# A nanobody against a 4a-hydroxytetrahydrobiopterin dehydratase

The target is a 4a-hydroxytetrahydrobiopterin dehydratase from Candidatus Kaiserbacteria, possibly one domain of the full protein. The site consists of a largely hydrophobic helix face, a neighbouring strand and the loop between them. The binder is a nanobody of 126 residues.

Target sequence: MKKKLSKKELDNELRSLTHSWKFNTAHTSITLTFDHIGYIDALILVSKLVVYAEVHQQSPIITLNRDKIKISILALDKVGLTKEIFNFARLIDRLPLSTVTKRR

Starting nanobody: QVQLQESGGGLVAAGGSLRLSCAASGNTSSIVWMGWYRQAPGKERELVASIIAGGIPAYADSVKGRFTISRDNAKNTVYLAMASLKPEDTAVYYCAAFVSSSGTITFDFGSPYRYWGQGTQVTVSS

Structure prediction before any mutation:
């Protein structure tokens, strides 16, 4: 069930994430960017993310640009960012991303 | 524009094998990802297997070890080899593709950059 989160709940959900996810200004999306990721490692990550997105019925936008990967998860409509979106972001946090992309 | 055409579906006994094909035509150089989905009657469509431009495959847990996805770049065709088939694999199988719009590769799961084939029926009898 989709439930609209309060401003306080949104802040708590973002704080619960282990990577540097950020809200956009309107608080209608969260975005994570990894720098200095090799092209093949980025393709491996995307292949895993596709499966996770389909299983969890999420519609992320994943952008690959040379040495960067950008993952954005947008609110679908007036409901805004939901618990399910943050649950999906927590799954991304637990992927071996940190093992593959732990460079600064 | 990209067009996708599936083939290779049919009726097969449990424990049997089938090989599905998805031929891509049109602007095929822009394809960055292809995948197979399936939908059983009354069920939601689910991802079965995918392959990205570098040839890296991914699989749903339900088909791991039984299904193999591969790509023939010269023929712009993706294959799904299905072995050890079970009645629960009965579904319409759809091919899908994501395309890139420039030097930046973008996978937008909700955008018109994901194209679908018409589907091919796979029926596994017990």
């Amino acid at each position: 069930m989709k439930k609209k989160l309060s401003k306080k709940e949104l802040d708590n959900e973002l704080r619960s994430l282990t990577h540097s996810w950020k809200f956009n200004t309107a608080h209608t999306s969260i975005t994570l960017t990894f720098d200095h990721i090799g092209y093949i490692d980025a393709l491996i990550l995307v292949s895993k993310l596709v499966v996770y997105a389909e299983v969890h019925q999420q519609s992320p936008i994943i952008t690959l640009n040379r040495d960067k990967i950008k993952i954005s998860i947008l609110a679908l409509d007036k409901v805004g960012l939901t618990k399910e979106i943050f649950n999906f972001a927590r799954l991304i946090d637990r992927l071996p991303l940190s093992t593959v992309t732990k460079r600064r | 524009q990209v067009q996708l055409q599936e083939s290779g579906g049919g009726l097969v006994a449990a424990g049997g094998s089938l090989r599905l094909s998805c031929a891509a035509s049109g602007n095929t150089s822009s394809i960055v990802w292809m995948g197979w989905y399936r939908q059983a009657p009354g069920k939601e469509r689910e991802l079965v297997a995918s392959i990205i431009a570098g040839g890296i495959p991914a699989y749903a847990d339900s088909v791991k070890g039984r299904f193999t996805i591969s790509r023939d770049n010269a023929k712009n065709t993706v294959y799904l080899a299905m072995a050890s088939l079970k009645p629960e694999d009965t579904a319409v199988y759809y091919c899908a593709a994501f395309v890139s719009s420039s030097g930046t590769i973008t996978f937008d799961f909700g955008s018109p950059y994901r194209y679908w084939g018409q589907g091919t029926q796979v029926t596994v009898s017990s």

All structures and binding effects here are computed and would need testing at the bench. Residues are numbered sequentially along each chain, with no antibody numbering scheme.

In the starting model, the nanobody's CDR3 runs along target strand residues I61 to L64, while W33 in CDR1 rests on the target's V50 and CDR2 covers its L43, I44 and S47. The binder's framework residue L47 meets target V51 and E54, and its Y37 and E44 hydrogen-bond to target E54 and Q57, respectively. Each mutant is compared with the parent sequence, meaning the best design up to that point.

## CDR2 and the strand-facing stretch of CDR3

The first mutant combines A58→H in CDR2 with D108→W in CDR3. Binder A58 sits against the target's S47, and D108 against its I61. The result is a predicted loss, with no reliable placement on the target. Both replacements add a ring where a short side chain stood, so crowding is plausible at either position.

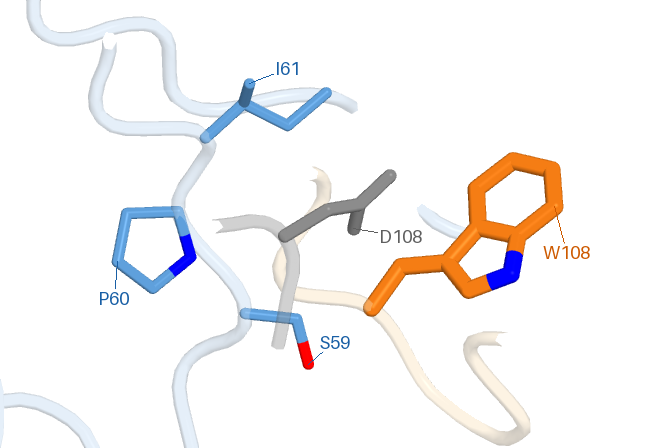
D108→W, laid onto the parent's pose near target S59, P60 and I61, with the old side chain gray, the new one orange and target residues blue. Each close-up shows one of several predicted models, with close polar atoms joined by dashes; the text goes by what most predictions agree on, which may be fewer bonds.

A58→H, again opposite target S47, is next paired with F107→R. The CDR3 residue F107 touches target V46 and I62 and makes a backbone hydrogen bond with I62. This too gives a predicted loss, and the binding geometry is uncertain. Arginine would bring a charge among nonpolar side chains, although the histidine shared with the previous mutant could also be responsible.

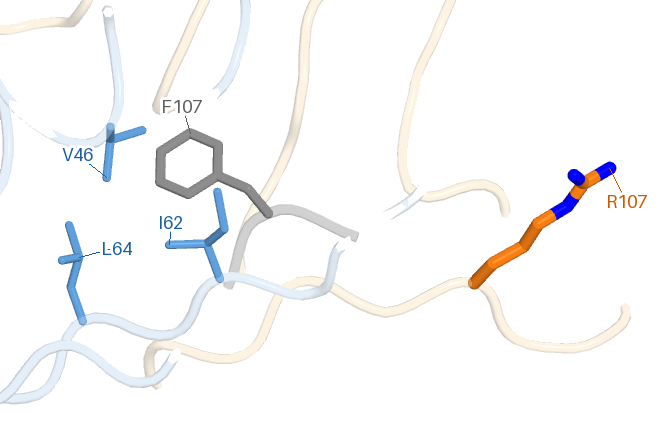
F107→R, laid onto the parent's pose, with target V46, I62 and L64.

T106→Y and D108→L both fall in CDR3, where T106 grazes target I61, I62 and T63, and D108 leans on I61. The pair brings a predicted loss and leaves the complex poorly defined. Leucine might seem a natural neighbour for isoleucine, but extra hydrophobic bulk along this stretch does not appear to help.

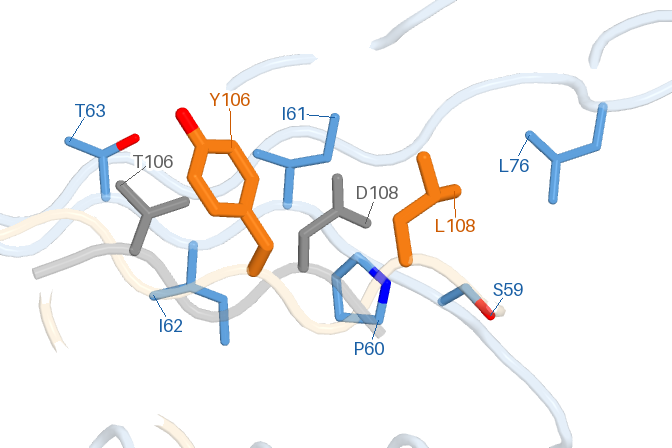
D108→L and T106→Y with target strand residues I61, I62 and T63 and nearby S59, P60 and L76.

## CDR3 between the helix and the strand

Another CDR3 mutant carries F98→W and F107→I. F98 has no consistent target contact, whereas F107 lies against target V46 and I62. The outcome is a large predicted gain, and both replacements enter the parent sequence. W98 lightly contacts the target's V50, and I107 shifts its side-chain contact to V50 while keeping the backbone bond to I62. A compact branched residue and a larger ring may together fit more closely around that valine, but their contributions cannot be separated.

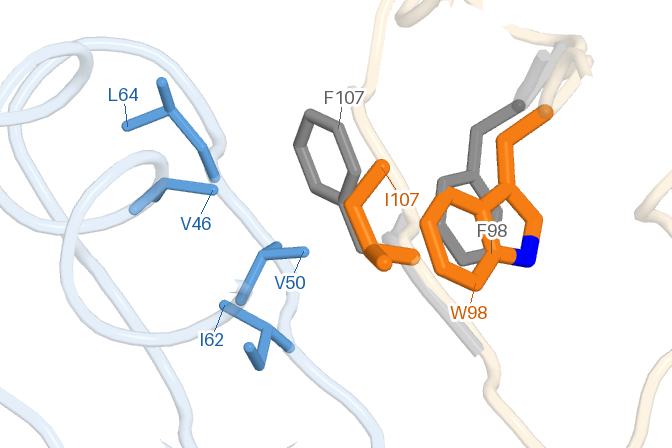
F107→I and F98→W with target V46, V50, I62 and L64.

I107→V and F109→M act on this same region. Binder I107 contacts target V50, while F109 spreads across target V50, A53, E54, S59 and P60 and bonds to the P60 backbone. A large predicted loss follows, without a dependable model of the complex. Both replacements stay hydrophobic, so shape may matter: valine is shorter than isoleucine, and flexible methionine lacks a flat ring.

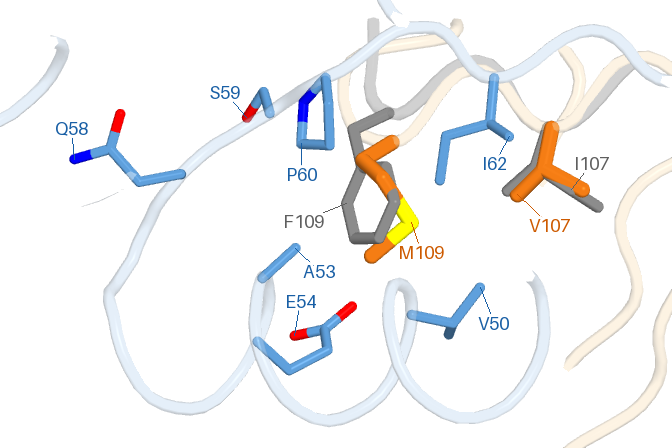
F109→M and I107→V with target V50, A53, E54, Q58, S59, P60 and I62.

The same binder positions, which both touch target V50, are then changed by I107→L and F109→R. Here too the predicted loss is large, and the nanobody finds no settled orientation. Arginine could in principle pair with target E54, but it would put a charge over V50 and P60. Leucine branches at a different point from isoleucine, which may also disturb the fit.

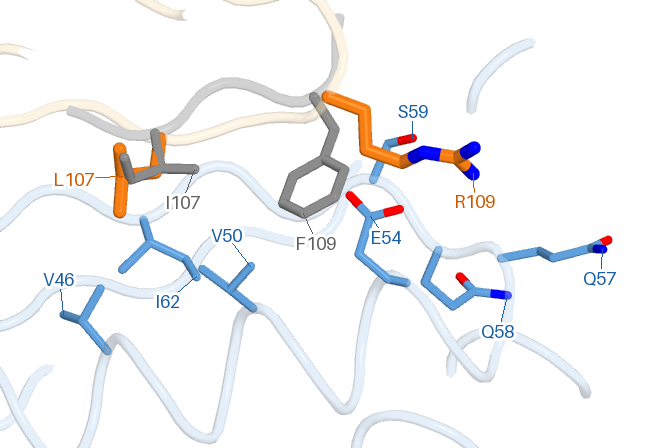
I107→L and F109→R with target V46, V50, E54, Q57, Q58, S59 and I62.

T104→Q accompanies F109→L. In CDR3, T104 only brushes target T63, L64 and N65, while F109 bridges the target's helix and loop. This mutant shows a large predicted loss. Q104 rests against T63, and L109 keeps V50, S59, P60 and the backbone bond but no longer reaches target A53 or E54. The missing contacts suggest that leucine is too small to stand in for the ring, though an effect of the glutamine is not excluded.

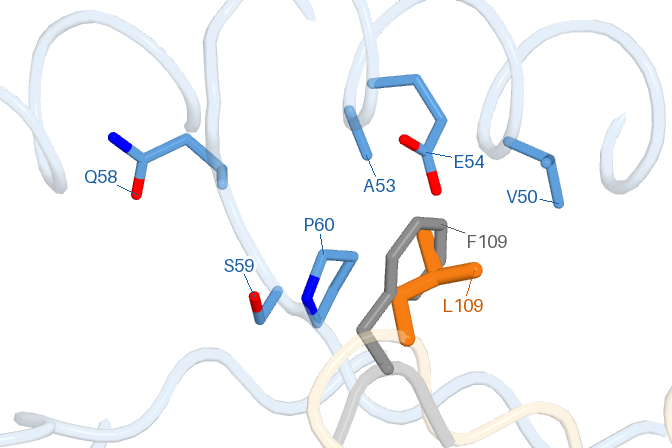
F109→L with target V50, A53, E54, Q58, S59 and P60.

Along the strand, I105→P is combined with T106→F. Binder I105 touches target L64 and hydrogen-bonds to its backbone, and T106 skims I61 to T63. The mutant returns a large predicted loss and cannot be placed with confidence. Proline has no backbone NH and restricts the chain's shape, so it probably disrupts the strand pairing. As with tyrosine earlier, a ring at 106 may also be unwelcome.

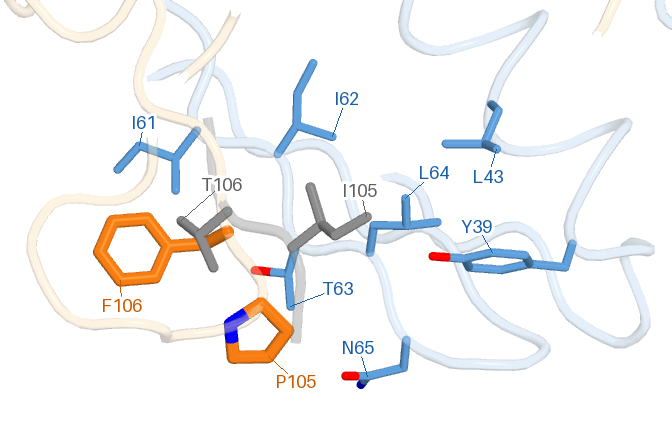
I105→P and T106→F with target Y39, L43 and the stretch from I61 to N65.

F109→G and R114→L alter CDR3 residues that both meet target E54, F109 as part of its broad contact and R114 through a salt bridge. Together they produce a large predicted loss, with no trustworthy bound structure. Glycine leaves no side chain to cover the patch, and leucine cannot pair with a carboxylate. Either change could account for the result.

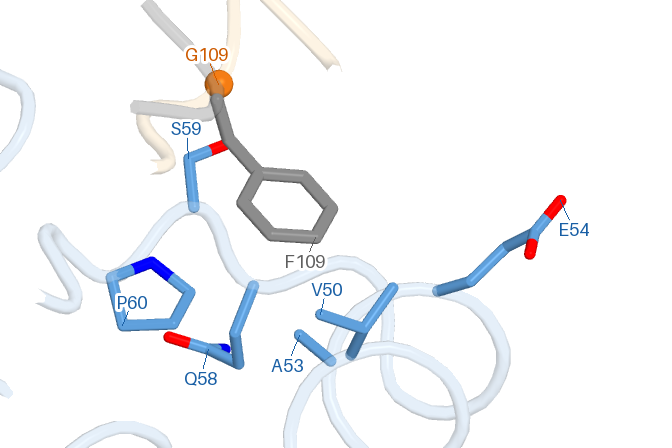
F109→G with target V50, A53, E54, Q58, S59 and P60.

## CDR2 on the helix, CDR3 on the strand and loop

I56→V shortens a CDR2 side chain that lies on target L43 and I44, and F109→N replaces the ring between target V50 and P60. The calculation gives a large predicted loss and an unresolved binding mode. Small, polar asparagine seems the likelier cause, since the other mutants that give up F109 also fare poorly, but each of those carries a second replacement as well.

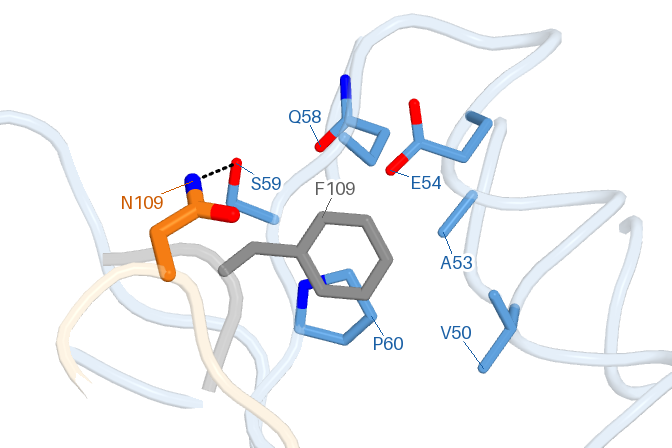
F109→N with target V50, A53, E54, Q58, S59 and P60.

A58→K changes the binder's alanine near target S47, while I107→F restores the starting residue where isoleucine meets target V50. The predicted loss is large, and no convincing complex emerges. Lysine may be too long for a position close to the helix. Phenylalanine at 107 is compatible with a defined interface in the starting design, but it might compete for space with W98.

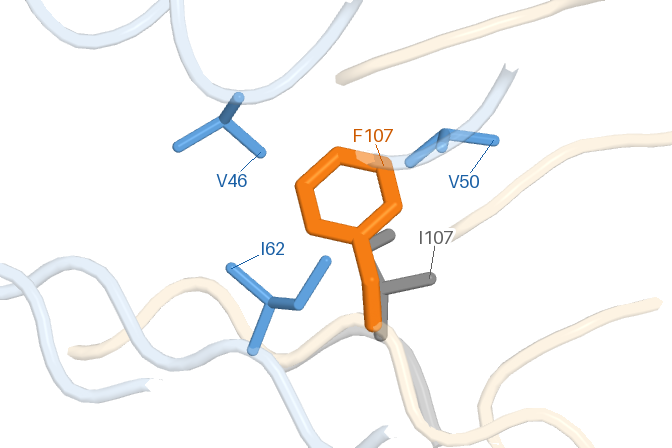
I107→F with target V46, V50 and I62.

The next mutant pairs A53→S in the binder's CDR2 with S102→G in CDR3. This alanine has only a glancing contact with target L43, and S102 has no stable partner on the target. The result is a predicted gain, so both are carried forward. Contacts at these positions stay the same, but binder T104 acquires a hydrogen bond to target N65. Glycine may let the loop bend toward that residue, although the local contacts do not explain the gain.

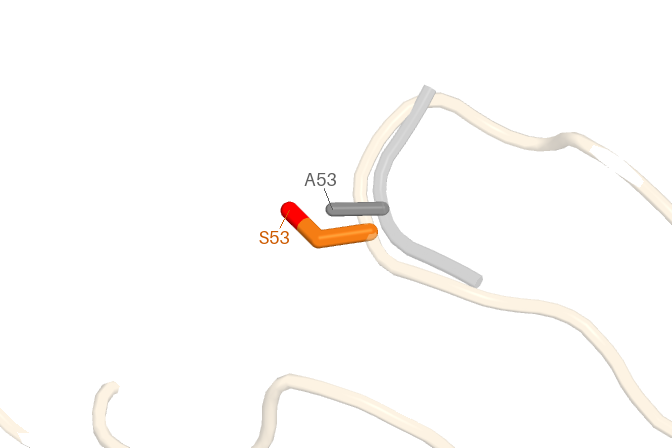
The binder's A53→S, with no target residue close enough to be drawn.

T104→N and G110→N follow in CDR3. T104 now hydrogen-bonds to target N65, while G110 makes no lasting target contact. With a predicted gain, this mutant becomes the parent sequence. N104 lies against N65 without the earlier hydrogen bond, and N110 forms one to the backbone of target S59. A short amide suits an exposed loop backbone, so the new bond is a plausible source of the gain, though neither replacement is tested alone.

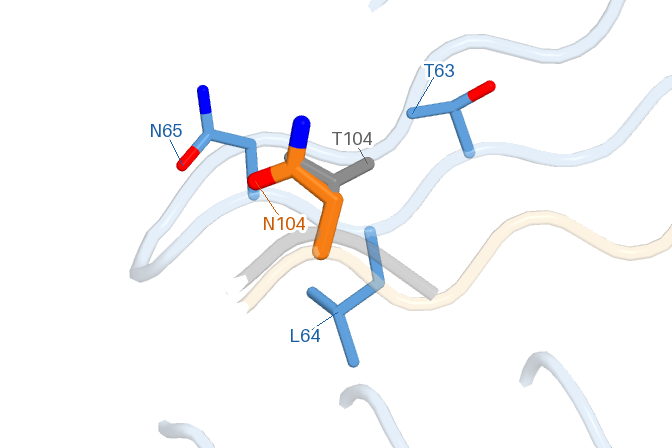
T104→N with target T63, L64 and N65.

## Contacts along the helix face

I107→Y and R114→Y put aromatic rings where the binder has a nonpolar contact with target V50 and a salt bridge to target E54. They lead to a large predicted loss, and the modelled docking becomes unreliable. Y114 cannot supply the positive charge, and Y107 may crowd the space beside W98 while bringing a hydroxyl into nonpolar surroundings.

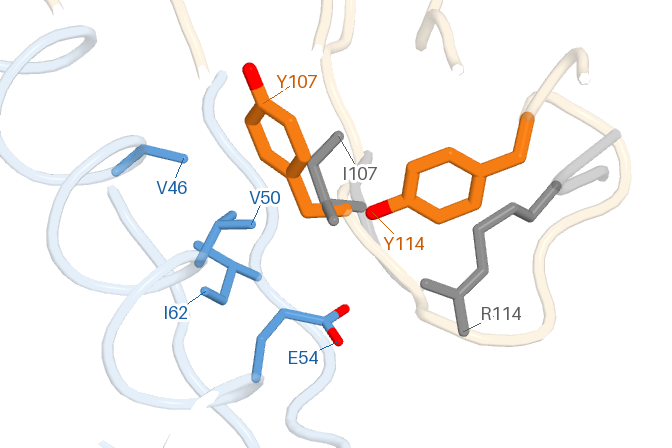
I107→Y and R114→Y with target V46, V50, E54 and I62.

In CDR2, I52→N comes with S53→F. By this stage binder I52 contacts target L43 and V46, and S53 just reaches L43. A large predicted loss results, with the nanobody's position left in doubt. Asparagine is a poor match for these aliphatic partners, and phenylalanine may not fit where alanine and serine do.

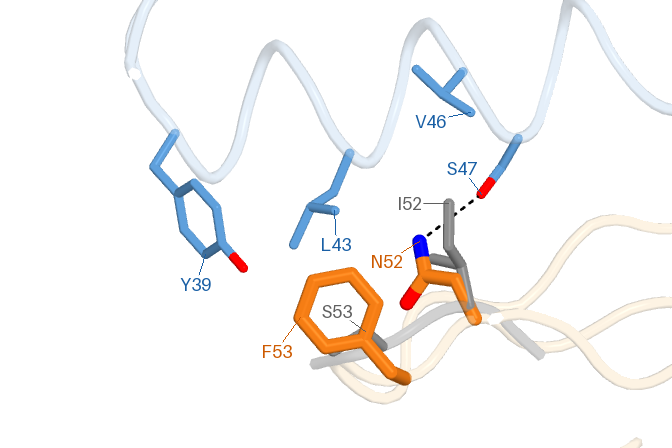
I52→N and S53→F with target Y39, L43, V46 and S47.

I52→R and S53→N change the same pair of binder residues, facing target L43 and V46. Again there is a large predicted loss and no well-defined complex. Both mutants at these positions remove a hydrophobic side chain from 52 and enlarge 53, so lost nonpolar contact and crowding both remain possible explanations.

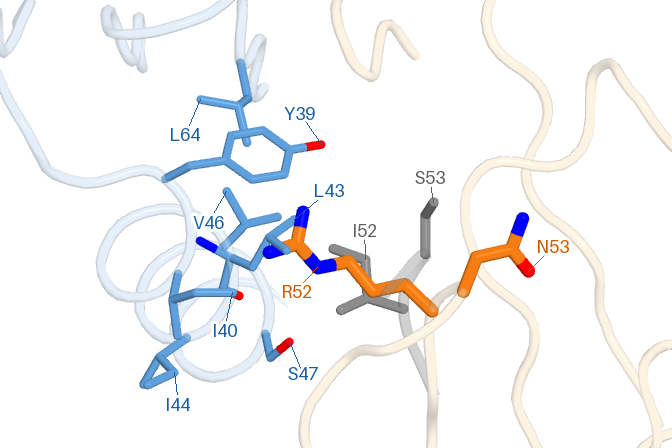
I52→R and S53→N, laid onto the parent's pose, with target Y39, I40, L43, I44, V46, S47 and L64.

I56→N and I107→V affect binder isoleucines that sit on target L43 and I44 and on target V50, respectively. This combination yields a large predicted loss. N56 keeps only a faint contact with I44, whereas V107 retains both V50 and the backbone bond to I62. Elsewhere, binder I52 loses target V46, and F109 loses its backbone bond to P60. The polar residue at 56 may loosen the whole interface, though valine could contribute.

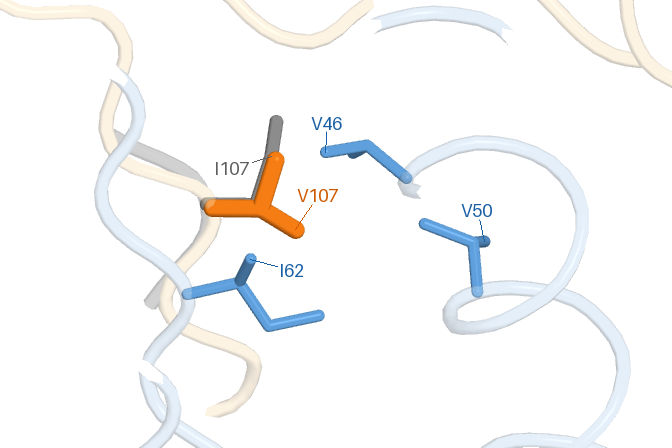
I107→V with target V46, V50 and I62.

A58→T is paired with D108→L. Binder A58 now only grazes target S47 and V51, and D108 still rests on I61. The outcome is a large predicted loss, with no secure placement on the target. Every mutant that enlarges A58 or makes D108 hydrophobic loses ground, which suggests limited room at 58 and a preference for a small polar residue at 108. Neither effect is isolated.

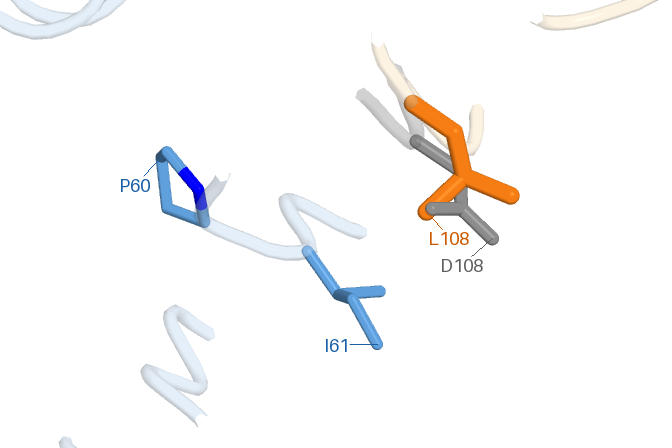
D108→L with target P60 and I61.

## The resulting interface

The best design carries A53→S, F98→W, S102→G, T104→N, F107→I and G110→N. It shows a large predicted gain over the start, and its interface is modelled with confidence.

Final nanobody: QVQLQESGGGLVAAGGSLRLSCAASGNTSSIVWMGWYRQAPGKERELVASIISGGIPAYADSVKGRFTISRDNAKNTVYLAMASLKPEDTAVYYCAAWVSSGGNITIDFNSPYRYWGQGTQVTVSS

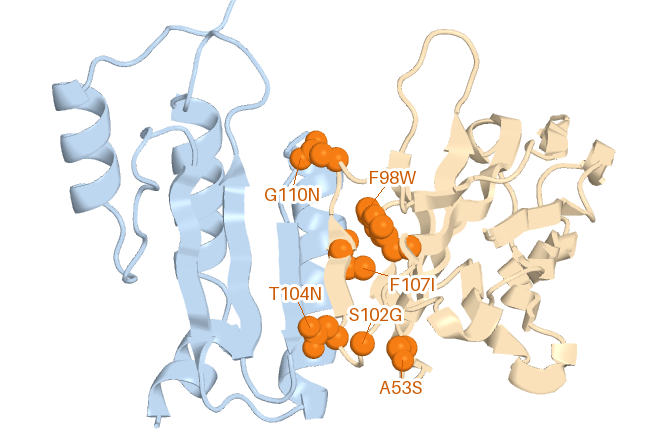
The final complex, with the target pale blue, the binder pale orange and side chains that differ from the start as orange spheres.

The predictions favor close hydrophobic cover of the target helix. Binder W33, W98, I107 and F109 surround target V50, with the F109 ring extending to the loop at S59 and P60. Isoleucines at 52 and 56 suit the target's L43, I44 and V46, and binder L47 covers V51.

They also favor a CDR3 backbone that pairs with the target, with binder 105, 107 and 109 bonding to L64, I62 and P60. Polar groups complete the edges: binder Y37 and R114 meet target E54, E44 meets Q57, N104 meets N65, N110 meets the S59 backbone, and D108 lies beside I61.

Because replacements are tested in pairs, the cautions about single positions are inferences. The predictions argue against polar or charged residues in the hydrophobic contacts, giving up the F109 ring or the R114 charge, proline at 105, and bulkier or greasier side chains at binder positions 53, 58, 106 and 108.